The nanobody in this tutorial covers a patch of major sperm protein, from Rhabditida nematodes, where loops meet the neighbouring strands.

Target sequence: MADAPPPEAAGAPPPDAAGGQAVLSIDPPVACVPASGGQSVHQVTNPTGLRLAFKVKSTNNNDYRLKPVYGIVEPSSATAIEITRSAGPPKEDKFVILFKEAPPNSDPATLFKDGTAIGEINLPVNAQ

Starting nanobody: QVQLQESGGGLVQAGGSLRLSCAASGSTISDYVVDWDRQAPGKQRELVATILPNGATLYADSVKGRFTISRDNAKNTVYLQMNSLKPEDTAVYYCNAKLFEGPKITGDYWGQGTQVTVSS

Structure prediction before any mutation:
């Protein structure tokens, strides 16, 4: 079981409830998948005028497949991420979506090699 | 719908500062995603800075550390504080307000622009 604790910065999202710093939004805000296996699709919306790259991290790389792991959300646009769960015992997991500015024609996987991000959002997983 | 009026542009020496204002009427500006964009002659318009309804801000790398976007809800106005100005900051600066419902834009409004000229 890959249960590395997420970085505290990743687990402490910008305080959007108290005047929040969340930049990207995700809908639905919770991934509901059967513990027997299934798929959940989420729209990630970038309301800003800045082109953003993202990277999706999972607390459980053994039970989930992510498509895509790296991507781009164009300004004032949305893109989809797809989460596929293989069969396994029910448990609580989450995905962390890191983001940063993406120059034109940049490769998002390369952009994240320096370990930097300007923000993140969390996607809790409810495996039933 | 919202109407936007930019002000505060002008001629300034390199290294100087200006504060741009985007005054909104007809709607509450804090409901909108507000961008400052700029366009130099012969160049594509580019994003400078963004402020979201929740107060989050983002900056283009070219202005990070020199420019600050802010909002005064009592005055229904968004500002761009521009410090350490360079000749390459010369452009028309536009205020843009977008209203979102989920991933969909349901409103997209522009001001007329204000000229900023930075002399060396």
């Amino acid at each position: 079981m890959a249960d590395a604790p997420p970085p505290e910065a990743a687990g402490a999202p910008p305080p959007d409830a108290a005047g929040g710093q969340a930049v990207l939004s995700i809908d639905p805000p919770v991934a509901c998948v059967p513990a027997s296996g299934g798929q959940s699709v989420h729209q990630v919306t970038n309301p800003t005028g800045l082109r953003l790259a993202f990277k999706v991290k999972s607390t459980n790389n053994n039970d989930y497949r992510l498509k895509p792991v790296y991507g781009i959300v164009e300004p004032s646009s949305a893109t989809a991420i797809e989460i596929t769960r293989s069969a396994g015992p029910p448990k609580e997991d989450k995905f962390v979506i890191l983001f940063k500015e993406a120059p034109p024609n940049s490769d998002p996987a390369t952009l994240f090699k320096d370990g930097t991000a300007i923000g993140e959002i969390n996607l809790p997983v409810n495996a039933q | 719908q919202v109407q936007l009026q930019e002000s505060g542009g002008g001629l300034v020496q390199a290294g100087g500062s200006l504060r741009l204002s985007c005054a909104a009427s007809g709607s509450t500006i804090s409901d909108y995603v507000v961008d400052w964009d700029r366009q130099a002659p012969g160049k594509q318009r580019e994003l400078v800075a963004t402020i979201l309804p929740n107060g989050a801000t983002l900056y283009a790398d070219s202005v990070k550390g020199r420019f600050t976007i802010s909002r005064d809800n009592a005055k229904n106005t968004v500002y761009l504080q521009m410090n350490s100005l360079k000749p390459e900051d010369t452009a028309v600066y536009y205020c843009n307000a977008k209203l979102f419902e989920g991933p969909k834009i349901t409103g997209d409004y522009w001001g007329q622009g204000t000229q900023v000229t930075v002399s060396s």

All structures and effects on binding described here come from computer prediction, not laboratory measurement. Residues are numbered sequentially along each chain, without an antibody numbering scheme. Each candidate makes replacements in the parent, the best binder so far, and is compared with it. The parent stays unless a candidate takes over.

## Candidate 1

What does p.Phe100Met do in CDR3?

Result: It is expected to reduce affinity. Phe100 rests against target Pro47 and Ser76, whereas the methionine variant has no reliable placement. A flat ring probably suits the proline better than a flexible chain.

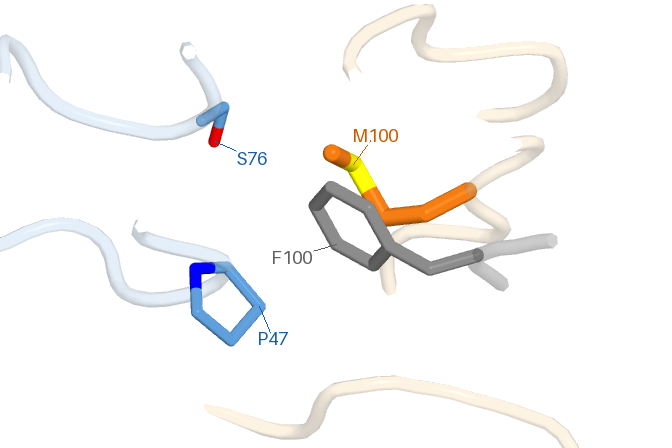
p.Phe100Met beside target Pro47 and Ser76, with the old side chain gray, the new one orange and target residues blue. Throughout, dashed lines are the polar contacts of just the one model drawn; the text counts only contacts that most of the models share.

## Candidate 2

How does p.Thr50Gln/p.Lys98Gln fare, spanning CDR2 and CDR3?

Result: This is a poorer predicted binder. In the parent, Thr50 meets target Thr48 and Lys98 meets target Ser76. The candidate's position is uncertain, and either glutamine could be responsible.

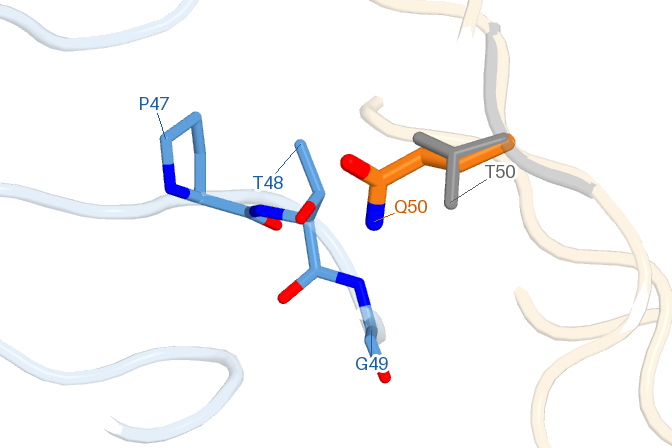
p.Thr50Gln near target Pro47, Thr48 and Gly49.

## Candidate 3

What happens with p.Thr50Val?

Result: Predicted affinity falls. Valine matches threonine's shape, yet no dependable complex forms in place of the fit against target Thr48. The missing hydroxyl may matter.

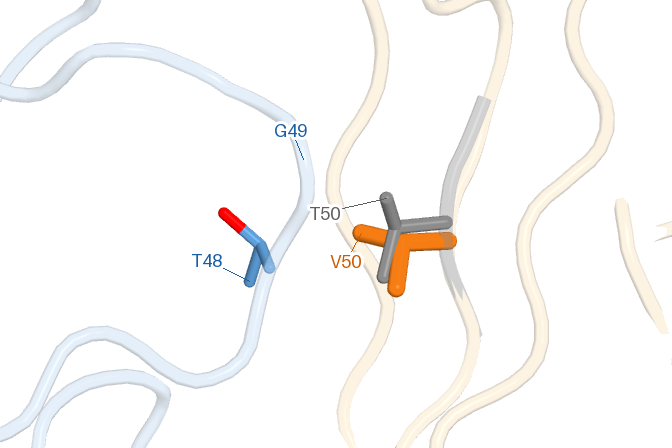
p.Thr50Val near target Thr48 and Gly49.

## Candidate 4

What follows from p.Tyr59Trp in CDR2?

Result: It is expected to enhance affinity, and becomes the parent. Tyr59 only grazes target Leu50, while tryptophan meets Pro5 in the target's N-terminal stretch, perhaps helped by its broader ring. The binder shifts, and its Leu58 leaves target Thr48.

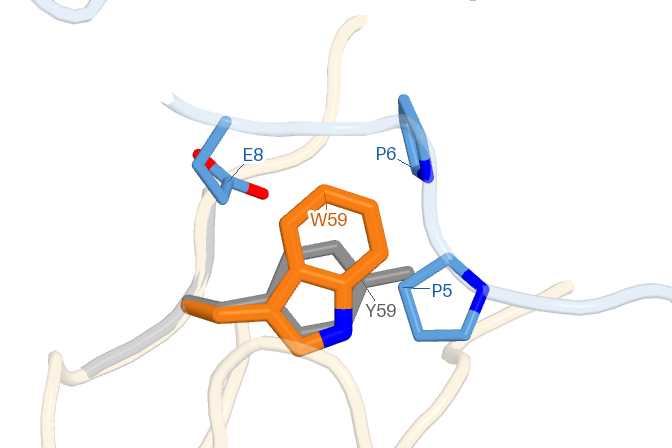
p.Tyr59Trp with target Pro5, Pro6 and Glu8.

## Candidate 5

How does CDR3 respond to p.Ile105Pro?

Result: Predicted affinity is essentially unchanged. Although the binder moves, both side chains merely brush target Ser76, so little seems to depend on this contact.

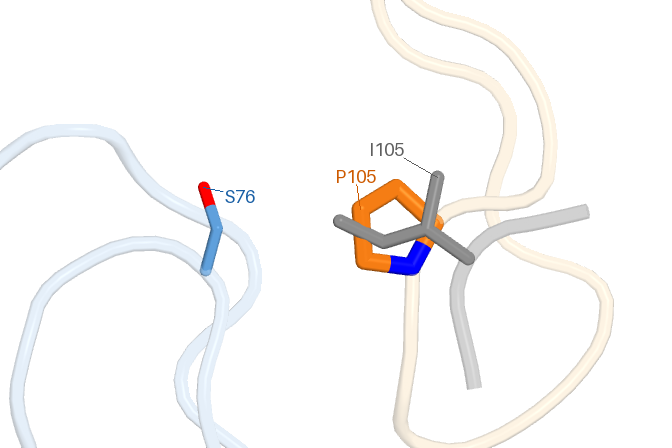
p.Ile105Pro beside target Ser76.

## Candidate 6

What about p.Leu58Trp/p.Ile105Asn?

Result: The pair is expected to reduce affinity sharply, and leaves no credible binding position. The parent's Leu58, in CDR2, nestles among target Val23, Leu50, Leu52 and Ile118, while Ile105 skims target Ser76. Tryptophan may overfill that hydrophobic cluster, though it is not tested alone.

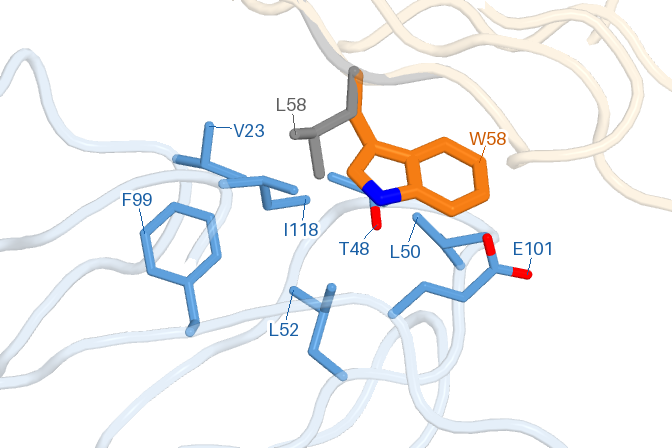
p.Leu58Trp among target Val23, Leu50, Leu52 and Ile118.

## Candidate 7

Where does p.Thr50Ser lead?

Result: It gives a poorer predicted binder. Serine still touches target Thr48. As the binder shifts, its Leu58 also reaches that residue, and its Asn54 gains a backbone hydrogen bond to target Gln21. These contacts do not explain the loss, but with valine also poorer, threonine's methyl and hydroxyl may both count.

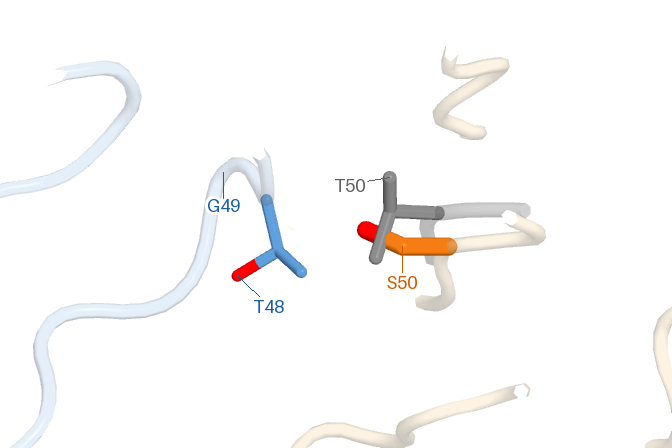
p.Thr50Ser near target Thr48 and Gly49.

## Candidate 8

What is the effect of p.Leu58Ile?

Result: Affinity is expected to rise, making this the parent. Isoleucine keeps target Leu50, Leu52 and Ile118 and trades Val23 for Thr48. In the shifted complex, binder Thr50 hydrogen-bonds to the backbone of target Gly49, while binder Asp35 stops doing so. Branching nearer the backbone may seat the side chain better.

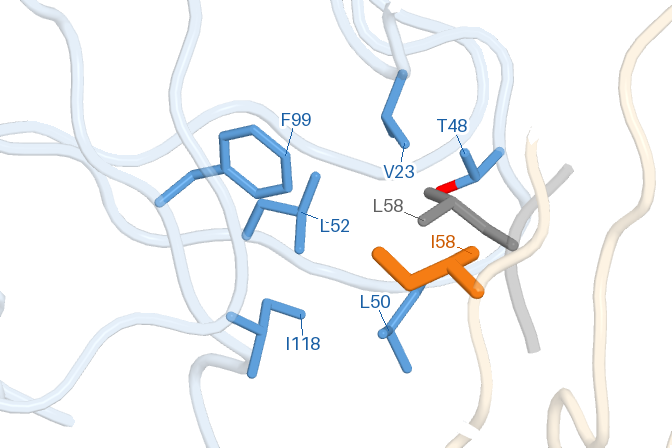
p.Leu58Ile among target Val23, Thr48, Leu50, Leu52, Phe99 and Ile118.

## Candidate 9

How does CDR2 take p.Ala56Asn/p.Thr57Ala/p.Trp59Gln?

Result: This is a better predicted binder and the new parent. Asn56 keeps alanine's contact with target Gln21 and adds a hydrogen bond to the target's Ala22 backbone, which binder Asn54 gives up. Thr57 hardly reaches target Pro13 and Val23, whereas Ala57 bonds through its backbone to Gln21.

Trp59, modelled by now against target Ala10 and Gly11, gives way to a glutamine that just brushes target Leu50. The binder shifts, and its Ile58 exchanges target Leu52 for Val23. The new hydrogen bonds plausibly help, but no replacement can be credited alone.

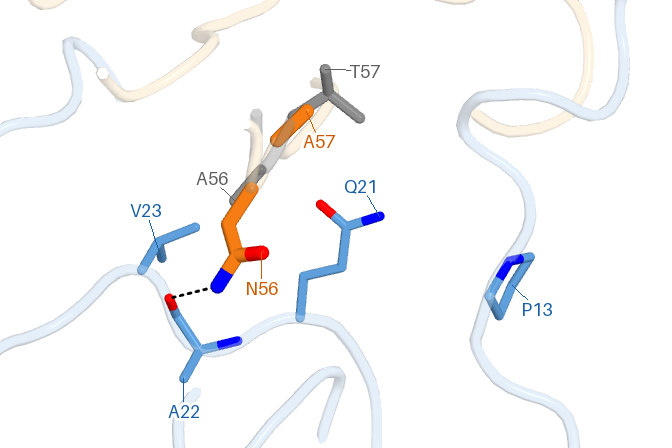
p.Ala56Asn/p.Thr57Ala near target Pro13, Gln21, Ala22 and Val23.

## Candidate 10

What does p.Leu52Phe do in CDR2?

Result: Predicted affinity drops steeply. Binder Leu52 lies against target Val23 and Pro47, but the phenylalanine variant cannot be placed with confidence. The rigid ring is probably too bulky there.

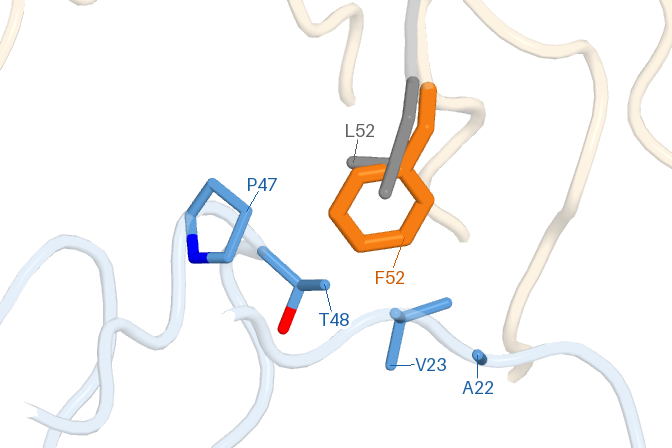
p.Leu52Phe near target Ala22, Val23, Pro47 and Thr48.

## Candidate 11

What comes of p.Thr106Val in CDR3?

Result: Affinity is expected to stay about level. Neither residue makes lasting contact with the target, which probably makes the hydroxyl dispensable.

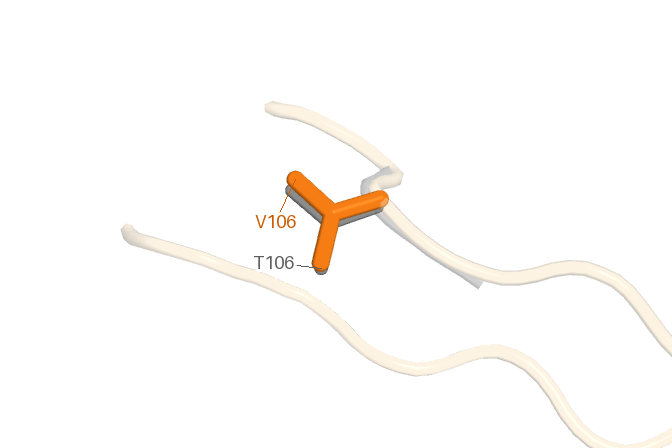
p.Thr106Val, with no target residue close enough to draw.

## Candidate 12

How does p.Ile58Asn/p.Phe100Leu compare?

Result: It is a much poorer predicted binder, with no trustworthy placement. The parent's Ile58 contacts target Val23, Thr48, Leu50 and Ile118, and its Phe100 covers target Pro47 and Ser76. A polar amide in a greasy cluster and the loss of the ring could each hurt.

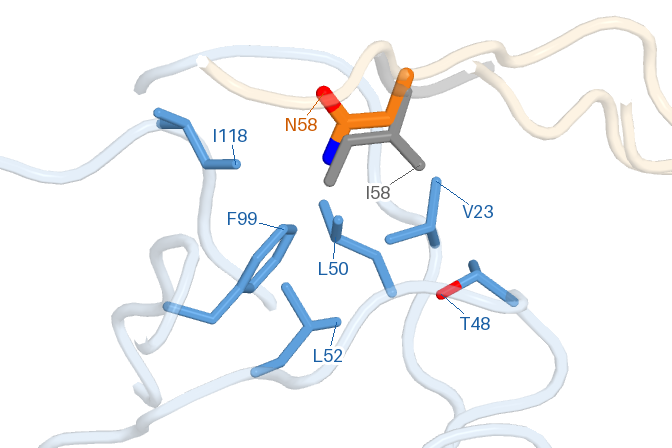
p.Ile58Asn among target Val23, Thr48, Leu50, Leu52, Phe99 and Ile118.

## Candidate 13

What does p.Thr50Gln do by itself?

Result: It is expected to reduce affinity greatly. Thr50 both touches target Thr48 and bonds to the Gly49 backbone, while glutamine leaves the complex ill-defined. Although polar, it is probably too long for this spot.

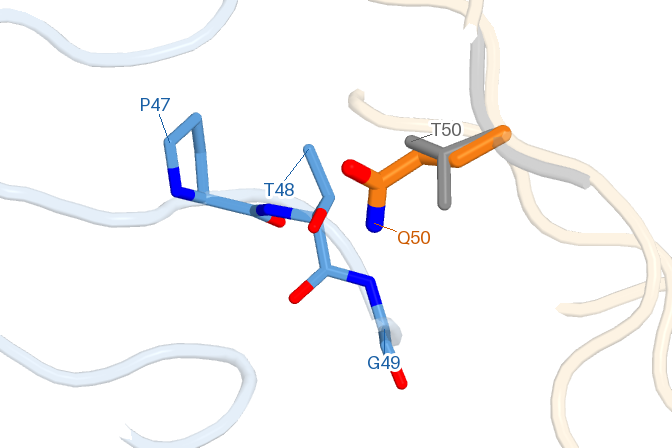
p.Thr50Gln beside target Pro47, Thr48 and Gly49.

## Candidate 14

What happens with p.Asn56Glu/p.Ile105Leu?

Result: Predicted affinity declines. Glu56 still touches target Gln21 but loses the bond to the Ala22 backbone, and Leu105 lacks isoleucine's faint contact with target Ser76. Binder Lys98 switches from resting against Ser76 to hydrogen-bonding with it and the target's Pro47 backbone. The lost Ala22 bond is a plausible cause, as glutamate's charged side chain cannot donate one.

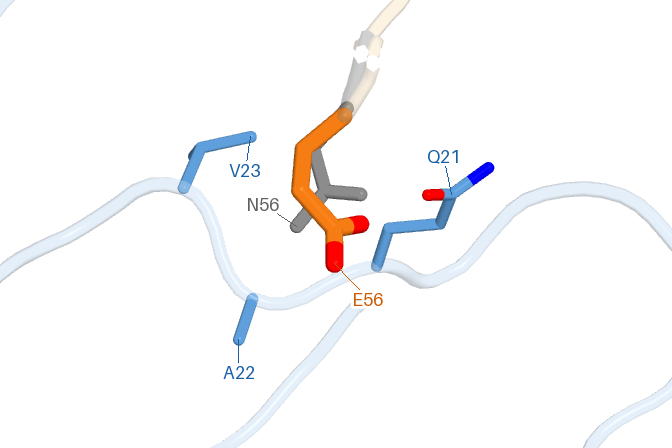
p.Asn56Glu near target Gln21, Ala22 and Val23.

## Candidate 15

How does p.Gly55Tyr fare in CDR2?

Result: It is about as good a predicted binder as the parent. Glycine grazes target Gln21, while tyrosine finds no steady partner, so its ring seems to go unused. The binder shifts, and its Asn56 slips off Gln21.

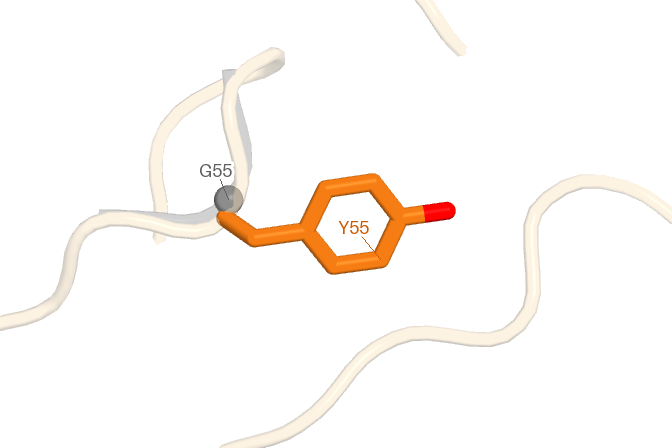
p.Gly55Tyr, with no target residue within drawing range.

## Candidate 16

What about p.Gly55Ala/p.Asn56Ser/p.Lys98Pro?

Result: A large loss of affinity is expected, and no reliable complex emerges. In the parent, Gly55 and Asn56 lie by target Gln21, Asn56 bonds to target Ala22, and Lys98 meets target Ser76. Serine may be too short and proline may distort CDR3, but the effects cannot be separated.

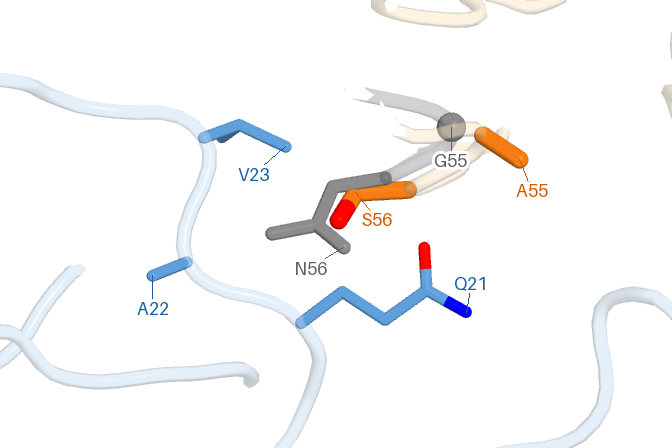
p.Gly55Ala/p.Asn56Ser near target Gln21, Ala22 and Val23.

## Candidate 17

What follows from p.Thr28Val/p.Asp108Gln, in CDR1 and CDR3?

Result: The pair is expected to enhance affinity, and this becomes the parent. Neither position holds a steady target contact before or after. Binder Lys98 goes from leaning on target Ser76 to hydrogen-bonding with it and the Pro47 backbone. Those bonds also appear in the poorer candidate 14, so the gain may be indirect and is not fully explained.

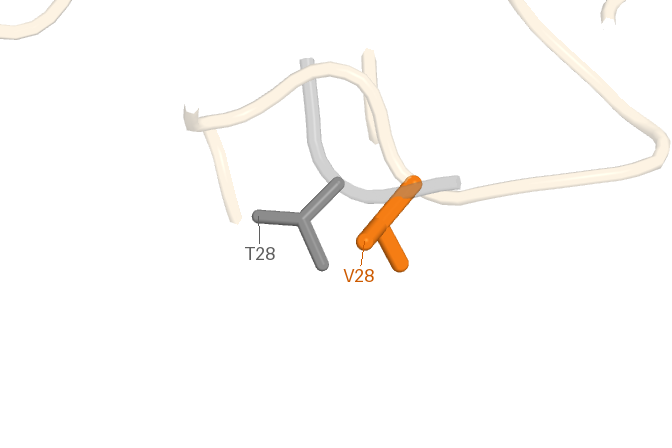
p.Thr28Val, with no target residue near enough to show.

## Candidate 18

How does p.Asn56Leu/p.Ile58Leu/p.Pro103Ser compare?

Result: It is a poorer predicted binder. Leu56 touches target Ala22 without asparagine's hydrogen bond. Leu58 keeps target Val23, Leu50 and Ile118 but loses Thr48 and Phe99. In CDR3, Ser103 meets target Thr45, whereas proline meets Gln43. Binder Thr50 also loses its bond to target Gly49, consistent with candidate 8, where that bond arrives with isoleucine.

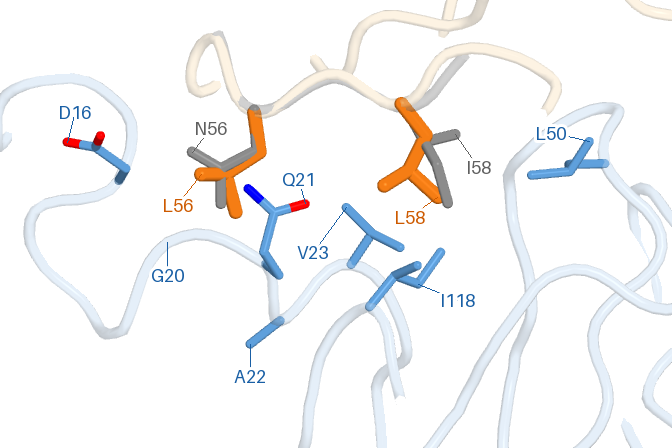
p.Asn56Leu/p.Ile58Leu near target Gln21, Ala22, Val23, Leu50 and Ile118.

## The overall best

Candidate 17 is a far better predicted binder than the start, with a confidently modelled interface. It carries p.Thr28Val/p.Ala56Asn/p.Thr57Ala/p.Leu58Ile/p.Tyr59Gln/p.Asp108Gln.

Final nanobody: QVQLQESGGGLVQAGGSLRLSCAASGSVISDYVVDWDRQAPGKQRELVATILPNGNAIQADSVKGRFTISRDNAKNTVYLQMNSLKPEDTAVYYCNAKLFEGPKITGQYWGQGTQVTVSS

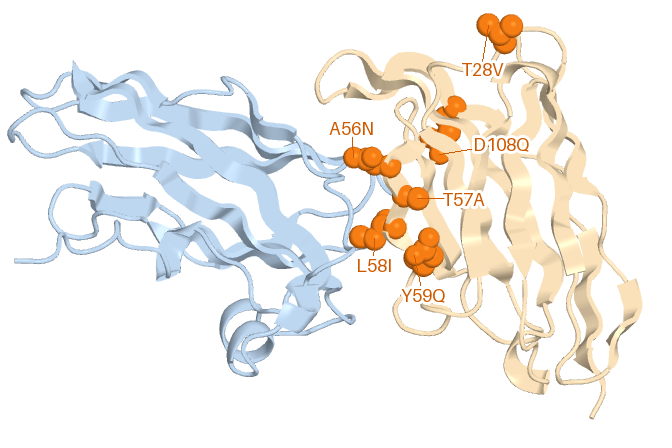
The final complex, with the target pale blue, the binder pale orange and side chains that differ from the start as orange spheres.

## What this target wants

The predictions favor a snug fit around the target's loop from Pro47 to Leu50. Binder position 58 does best with isoleucine, facing target Val23, Thr48, Leu50, Phe99 and Ile118. Position 50 prefers threonine, compact and able to bond to the target's Gly49 backbone. Target Pro47 is covered by leucine at binder position 52 and an aromatic ring at 100.

At the edges, the favored design uses hydrogen-bond donors: Asn56 for target Ala22, and Lys98 for target Pro47 and Ser76. The evidence for these is weaker, since neither position is changed alone. Binder Val33, Leu47 and Asp61 also touch the target but go untested.

The predictions argue against valine, serine or glutamine at binder position 50, phenylalanine at 52 and methionine at 100. Bulky or polar residues at 58 also look unfavorable, though only in combinations. The single replacements tried at 55, 105 and 106 make little difference.